The target is a DUF4259 domain-containing protein from Stomatobaculum.

Target sequence: MACWGFHALESDEGLLLLDRIGEKLAAGKQSLKLADIIALLRSEKLLDPEGAANTEDYDLAVLALSEFYDRMQGEKDLSALKNSRHALAGLEALEAVSADPESLAFLHRRLQEIQDDIDSCERSYATFWLEAADYYDWVSYVDRLVEAIGREKAACSAANA

Starting minibinder: GPSNAEFLEFFKRKLERMKERVTAEARELALSYVKDMLEELGDDVNHNEVFTIAMKIGLAFRK

Structure prediction before any mutation:
């Protein structure tokens, strides 16, 4: 596994999820639904299925998908994420990722599980970052992402009420 | 990066979240360590290094 920063999309594992989304779903489309992305990743065992007994192996995937969704709500510029191993070609036309409240609730709950484990460090993902040189930056990143997805979840729920 | 004041407030919030899992003595020790490092090193402080040590103090003395 190679990473070059503390954000989930600054890693080979994170960008492989985006490559997969581009390859299987986007394929030149301008918009995608978050629910369809979650279903794809679950079907390929890249994201924890409903009721999974052990979710910690998917913590990076949760952060990566959440970061991707949040970027698509703001700057929508994925070009800085590309590198020689991850061209993200299937996402070039993508302009929007829409969501339903249930999909955002899933991401938010899973992000909160990751955040809560920082206080006890019982999951392997938090243990890895506790030993990293940029641990504070990573913890701060997790906090910001929890807050962003929480706001986006609330906005989505209000629009659907 | 954050200012030393912003960093200290961030750390205090983390300690408050940990209070159900970590002894009061460990939380006070971790907070004292952070305050001492910010005072001693000022603008030369490495927030990542200080945060890691402070969190390890809290985690070592879980309830």
């Amino acid at each position: 596994m190679a990473c070059w920063g503390f954000h989930a999309l600054e890693s080979d594992e994170g960008l492989l999820l985006l490559d997969r989304i581009g390859e299987k779903l986007a394929a030149g489309k301008q918009s995608l639904k978050l629910a369809d992305i979650i279903a794809l990743l679950r079907s390929e065992k890249l994201l924890d299925p409903e009721g999974a007994a052990n979710t910690e192996d998917y913590d990076l995937a949760v952060l990566a998908l959440s970061e991707f969704y949040d970027r698509m709500q703001g700057e929508k510029d994925l070009s800085a994420l590309k590198n020689s191993r991850h061209a993200l070609a299937g996402l070039e036309a993508l302009e929007a990722v829409s969501a339903d409240p249930e999909s955002l609730a899933f991401l938010h709950r899973r992000l909160q599980e990751i955040q809560d484990d920082i206080d006890s460090c019982e999951r392997s993902y938090a243990t890895f970052w506790l030993e990293a040189a940029d641990y504070y930056d990573w913890v701060s990143y997790v906090d910001r992402l929890v807050e962003a997805i929480g706001r986006e979840k609330a906005a989505c729920s209000a629009a659907n009420a | 990066g954050p200012s030393n004041a912003e960093f200290l407030e961030f750390f205090k919030r983390k300690l408050e979240r940990m209070k159900e899992r970590v002894t009061a003595e460990a939380r006070e020790l971790a907070l004292s360590y952070v305050k001492d490092m910010l005072e001693e090193l000022g603008d030369d402080v490495n927030h990542n290094e200080v945060f890691t040590i402070a969190m390890k103090i809290g985690l070592a003395f879980r309830k």

Every structure here is predicted, and every binding outcome is computed from those structures rather than measured.

Could R17Y, N48M, T52W and R62T give the binder a tighter hold? In the parent, the best design so far, Arg17 forms a salt bridge with target Asp119, Asn48 hydrogen-bonds to the target backbone from Tyr135 to Asp137, Thr52 grazes target Leu130, and Arg62 bonds to the backbone of target Ser120.

No, the predicted hold is looser. The binder shifts, with Tyr17 moving to target Asp143 and Trp52 resting on target Cys121 and Leu130. Met48 has only a backbone hydrogen bond to target Tyr136, so new packing may not repay the lost polar contacts.

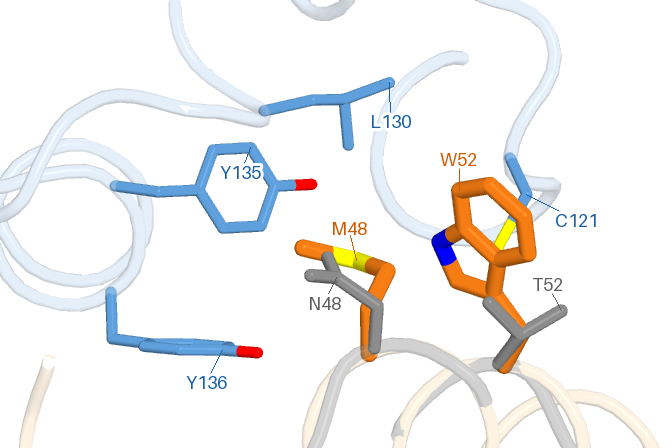
N48M and T52W near target Cys121, Leu130, Tyr135 and Tyr136, with the parent laid onto the new pose, old side chains gray, new ones orange and target residues blue. In every panel, a dashed line is a polar contact in that particular model; some don't hold up in repeat predictions, and the text doesn't count them.

What does R17Q alone do to binding? Arg17 lies against target Gln115 while pairing with target Asp119.

Predicted binding is reduced. Gln17 only brushes that aspartate, suggesting that arginine's reach and positive charge matter here.

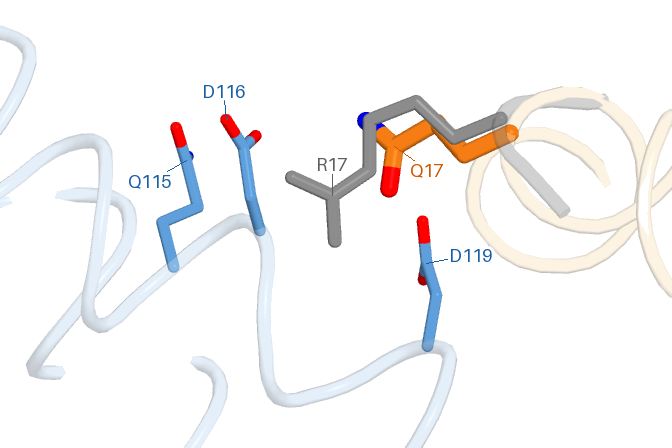
R17Q beside target Gln115, Asp116 and Asp119.

Can the F10L variant out-bind the parent? Phe10, in the binder's first helix, rests on target Tyr136, Val139, Ser140 and Asp143.

No, it is predicted to fall far short. No reliable complex emerges, perhaps because leucine, though hydrophobic, cannot cover the same surface as the phenyl ring.

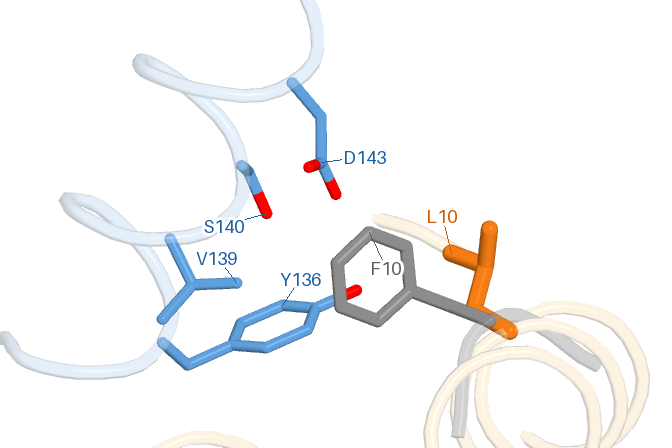
F10L beside target Tyr136, Val139, Ser140 and Asp143.

Could P2A, F10Y and K56L tighten the hold? Pro2 and Phe10 both touch target Tyr136, while Lys56 lies on target Leu130 and pairs with target Glu131.

No, the modelled hold is far looser, and the binder's placement is uncertain. Burying tyrosine's hydroxyl or losing the salt bridge could be costly, but neither effect is isolated.

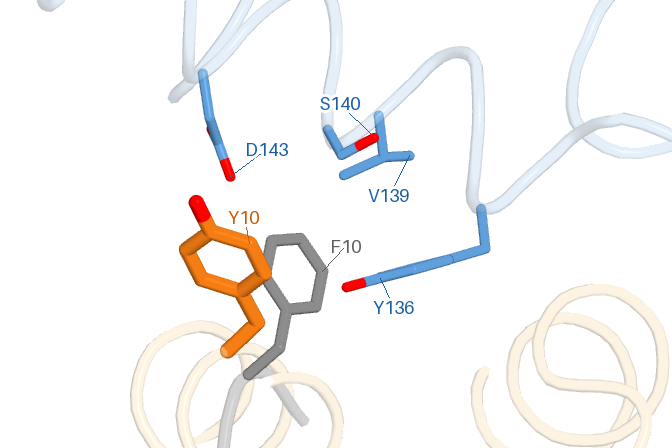
F10Y beside target Tyr136, Val139, Ser140 and Asp143.

How do P2I, F10E, N48T and R62E affect binding? Pro2, Phe10 and Asn48 gather around target Tyr136, and Arg62 reaches the backbone of target Ser120.

Computed binding drops sharply, leaving no trustworthy arrangement. The swaps trade a ring for a carboxylate and add negative charge against an acidic site, both plausible penalties.

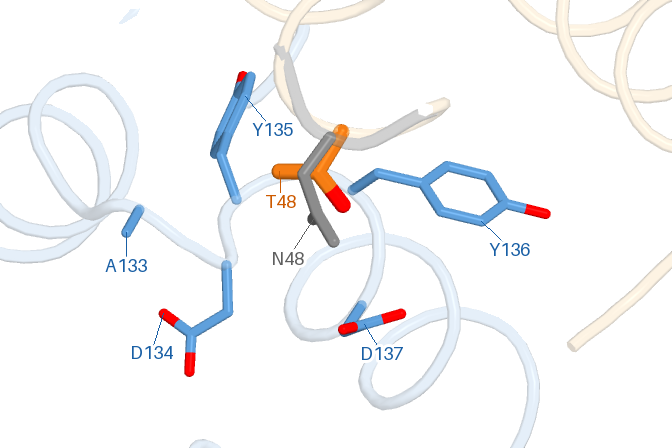
N48T near target Ala133 to Asp137, with the variant laid onto the parent's pose.

Can a variant with K14W, N48K, L59Q and R62N beat the parent? Lys14 pairs with target Asp143, Asn48 and Arg62 bond to the target backbone, and Leu59 sits against target Ser120, Cys121 and Leu130.

No, its predicted binding is far weaker, with no dependable docking. Disturbing a salt bridge, hydrogen bonds and hydrophobic packing together probably removes too much support.

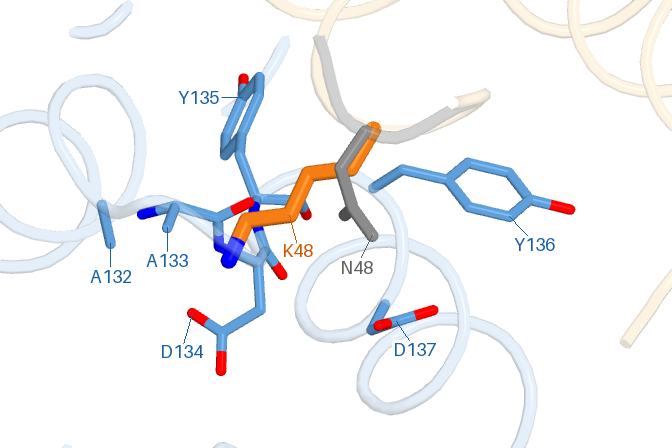
N48K near target Ala132 to Asp137, with the variant laid onto the parent's pose.

Could R17N, N48L, F51V and M55F give a firmer grip? Arg17 pairs with target Asp119, and in the binder's third helix, Asn48 bonds to target Tyr135 through Asp137, Phe51 covers target Tyr135, Tyr136 and Val139, and Met55 meets target Tyr135.

No, the expected grip is much looser, and new contacts cannot be assigned. Leucine's side chain cannot hydrogen-bond and valine is much smaller than phenylalanine, either of which may contribute.

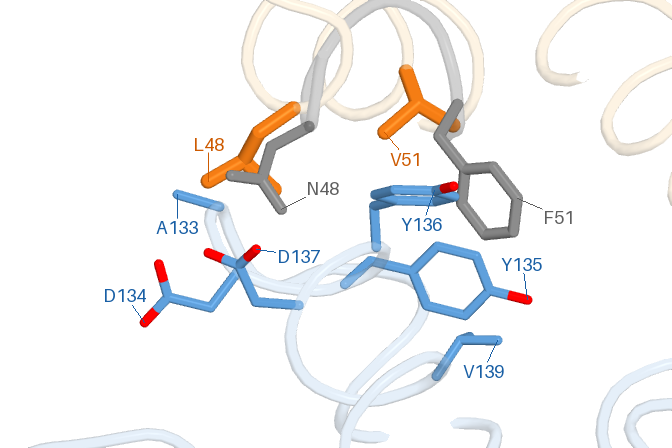
N48L and F51V near target Ala133 to Asp137 and Val139.

What follows for binding from F7L, F51P, M55F and L59F? Phe7, Phe51 and Met55 surround the target's Tyr135 and Tyr136, while Leu59 touches target Cys121 and Leu130.

Predicted binding is greatly reduced, without a convincing pose. Proline removes a ring and may distort the third helix, though the other swaps could share the blame.

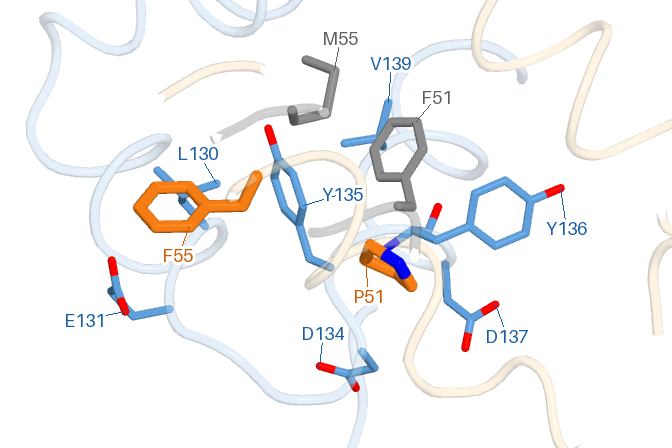
F51P and M55F near target Leu130, Tyr135, Tyr136 and Val139, with the variant laid onto the parent's pose.

Can L59G alone out-bind the parent? Leu59 nestles against target Ser120, Cys121 and Leu130.

No, it falls far short in the prediction and cannot be placed reliably. Glycine offers no side chain to pack and tends to destabilize helices, so both fit and fold may suffer.

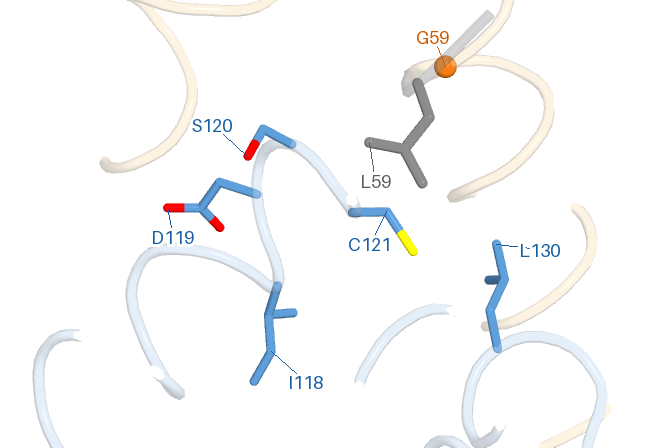
L59G near target Ser120, Cys121 and Leu130, with the variant laid onto the parent's pose.

Could R13K, R21K and R62K tighten the hold? Arg13 has no lasting target contact, Arg21 bonds to the backbone of target Asp116 and pairs with target Asp119, and Arg62 bonds to the backbone of target Ser120.

Yes, the predicted hold is tighter, and this variant becomes the parent. Lys21 and Lys62 keep the backbone bonds and both lean on target Ser120, although position 21 loses its salt bridge and Leu59 loses some packing. The slimmer lysines may fit better while preserving charge, but no single swap can be credited.

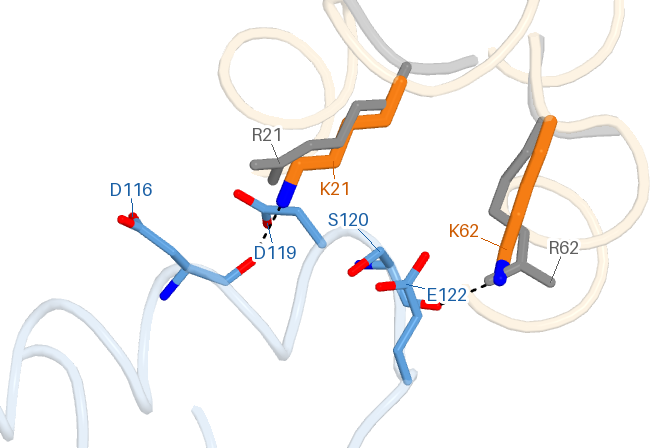
R21K and R62K near target Asp116, Asp119, Ser120 and Glu122.

What do E20D, V22S, H47F and T52R mean for binding? Glu20 and Val22 occupy a binder loop without steady target contacts, His47 touches target Tyr136, and Thr52 skims target Leu130, Ala132 and Tyr135.

Modelled binding is about the same, so the parent stays. Phe47 keeps the tyrosine contact and Arg52 settles on target Leu130, Glu131 and Tyr135, but packing lost at binder Phe10 and Lys62 may offset this.

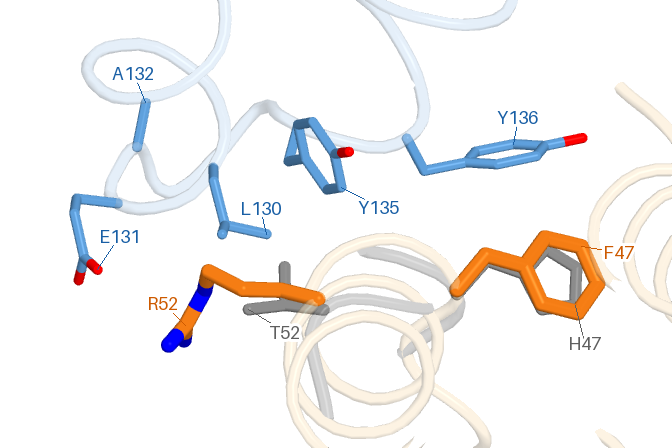
T52R and H47F near target Leu130, Glu131, Tyr135 and Tyr136.

Can the F11Q variant out-bind the parent? Phe11 sits in the first helix and does not consistently touch the target.

Yes, it is predicted to, and the swap is kept. Gln11 has no steady target partner either, but Lys14 gains packing on target Val139 and Arg17 on target Asp119, while Phe10 leaves target Asp143. The effect may be indirect, through how the helix sits.

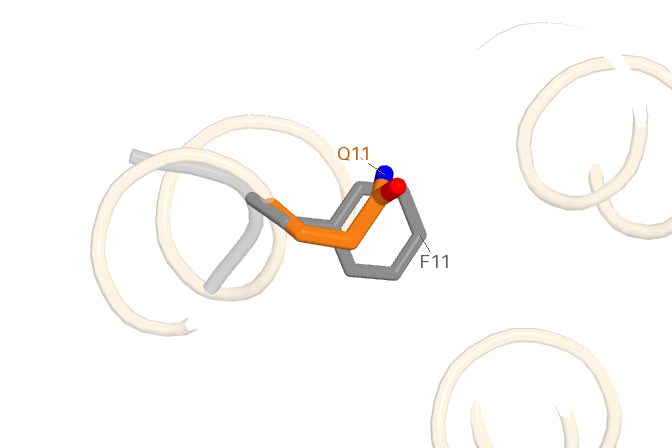
F11Q, with no target residue close enough to draw.

Could R17H, K21R and L59V strengthen the grip? Arg17 now pairs with target Asp116 and Asp119, Lys21 bonds to the backbone of target Asp116, and Leu59 touches target Ser120 and Cys121.

No, the computed grip is far looser, with no credible docked structure. Histidine is shorter than arginine and mostly neutral, and valine has less reach than leucine, so either could weaken this patch.

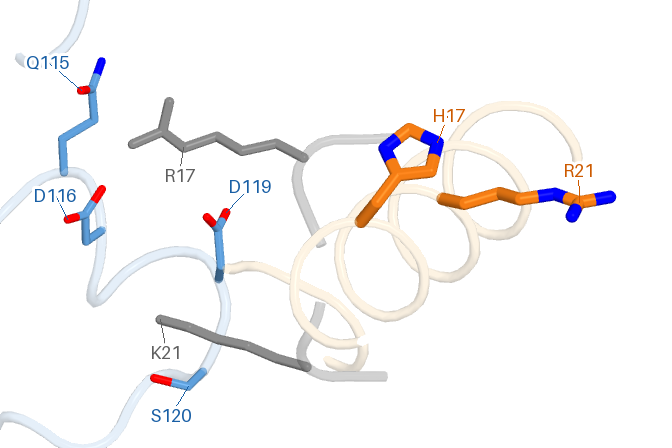
K21R and R17H near target Gln115, Asp116, Asp119 and Ser120, with the variant laid onto the parent's pose.

How does binding respond to K14Q, K56L and K62R? Lys14 and Lys56 form salt bridges with target Asp143 and Glu131 respectively, and Lys62 bonds to target Ser120.

Predicted binding falls steeply, and the pose is unresolved. Arg62 is tolerated in the starting design, so removing the charges at 14 and 56 is the likelier cause.

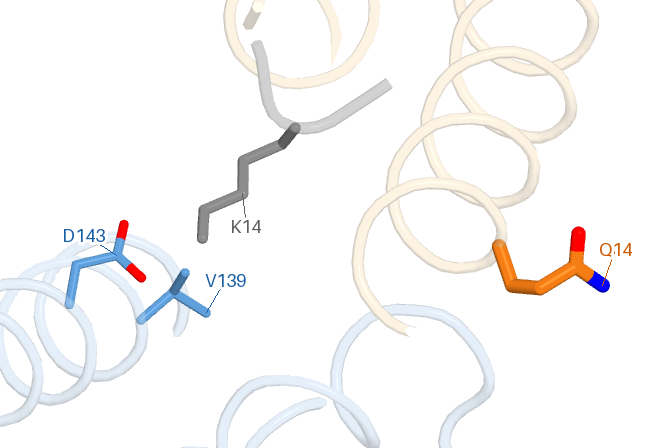
K14Q near target Val139 and Asp143, with the variant laid onto the parent's pose.

Can a variant with E9A, A24D, E28A and K35E outdo the parent? Glu9 lies in the binder's first helix and the others in its second, none in regular contact with the target.

Yes, it is expected to bind better and becomes the parent. The new residues also stay off the interface, so the contacts do not explain the gain.

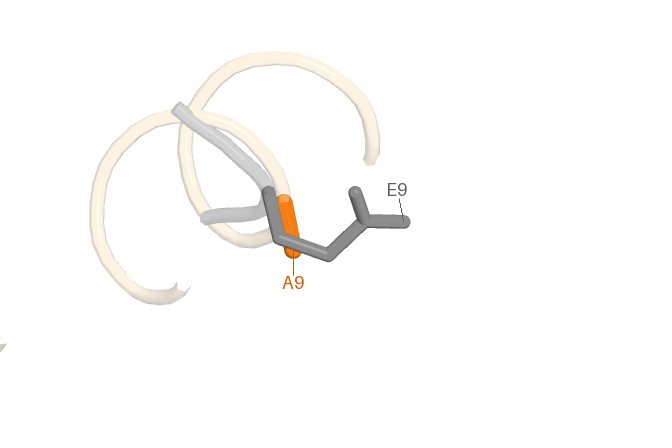
E9A, with no target residue close enough to draw.

Could K14H, R17N, K21Y and T52R give a tighter hold? Lys14 pairs with target Asp143, Arg17 with target Asp116 and Asp119, Lys21 bonds to the backbone of target Asp116, and Thr52 grazes target Leu130.

No, the predicted hold is far looser. His14 and Asn17 hydrogen-bond to target Asp119, His14 also to target Asp143, and Tyr21 and Arg52 lie against the target. Neutral hydrogen bonds probably substitute poorly for the salt bridges, even though binder Lys13 now pairs with target Asp143.

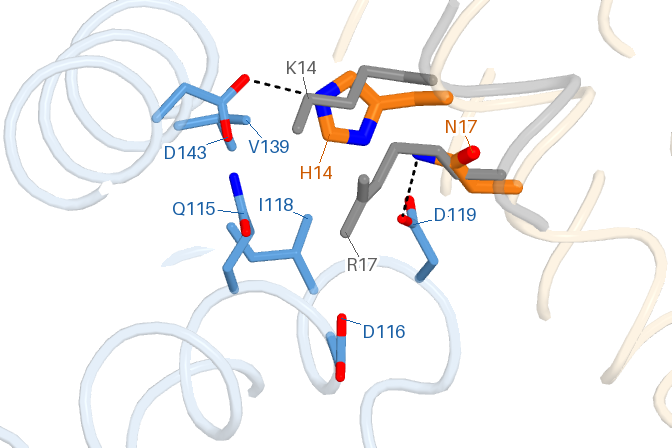
K14H and R17N near target Asp116, Asp119, Val139 and Asp143.

Which design comes out best? It carries E9A, F11Q, R13K, R21K, A24D, E28A, K35E and R62K, has a confidently modelled interface, and is predicted to bind far better than the start.

Its sequence: GPSNAEFLAFQKKKLERMKEKVTDEARALALSYVEDMLEELGDDVNHNEVFTIAMKIGLAFKK

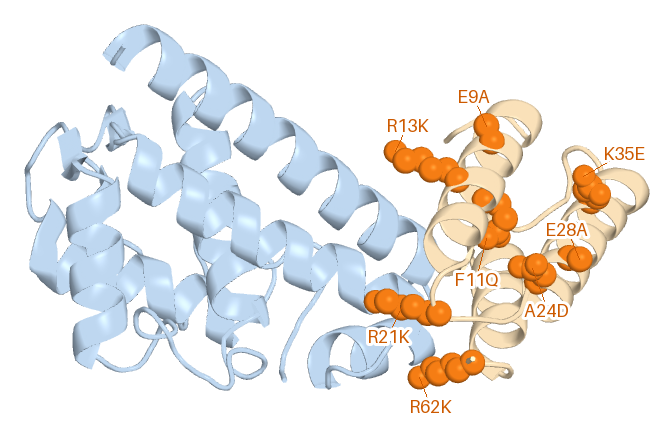
The final complex, with the target pale blue, the binder pale orange and side chains that differ from the start as orange spheres.

What does this target want from a binder? The predictions favor aromatic and hydrophobic side chains, Phe7, Phe10, Phe51 and Met55, around target Tyr135, Tyr136 and Val139, with binder Asn48 hydrogen-bonding to the neighbouring target backbone and Leu59 packing by target Ser120 and Cys121. They also favor positive charges facing the target's acids: Lys14 for Asp143, Arg17 for Asp116 and Asp119, and Lys56 for Glu131. Lysines at binder positions 21 and 62 suit the backbone of target Asp116 and Ser120.

Single swaps argue against shrinking Phe10, stripping Leu59 or replacing Arg17 with a shorter, neutral residue. Combined swaps warn, less specifically, against replacing Asn48 or Phe51 and removing positive charge from the interface. The predicted gains come from charge-preserving swaps and from positions that do not steadily touch the target.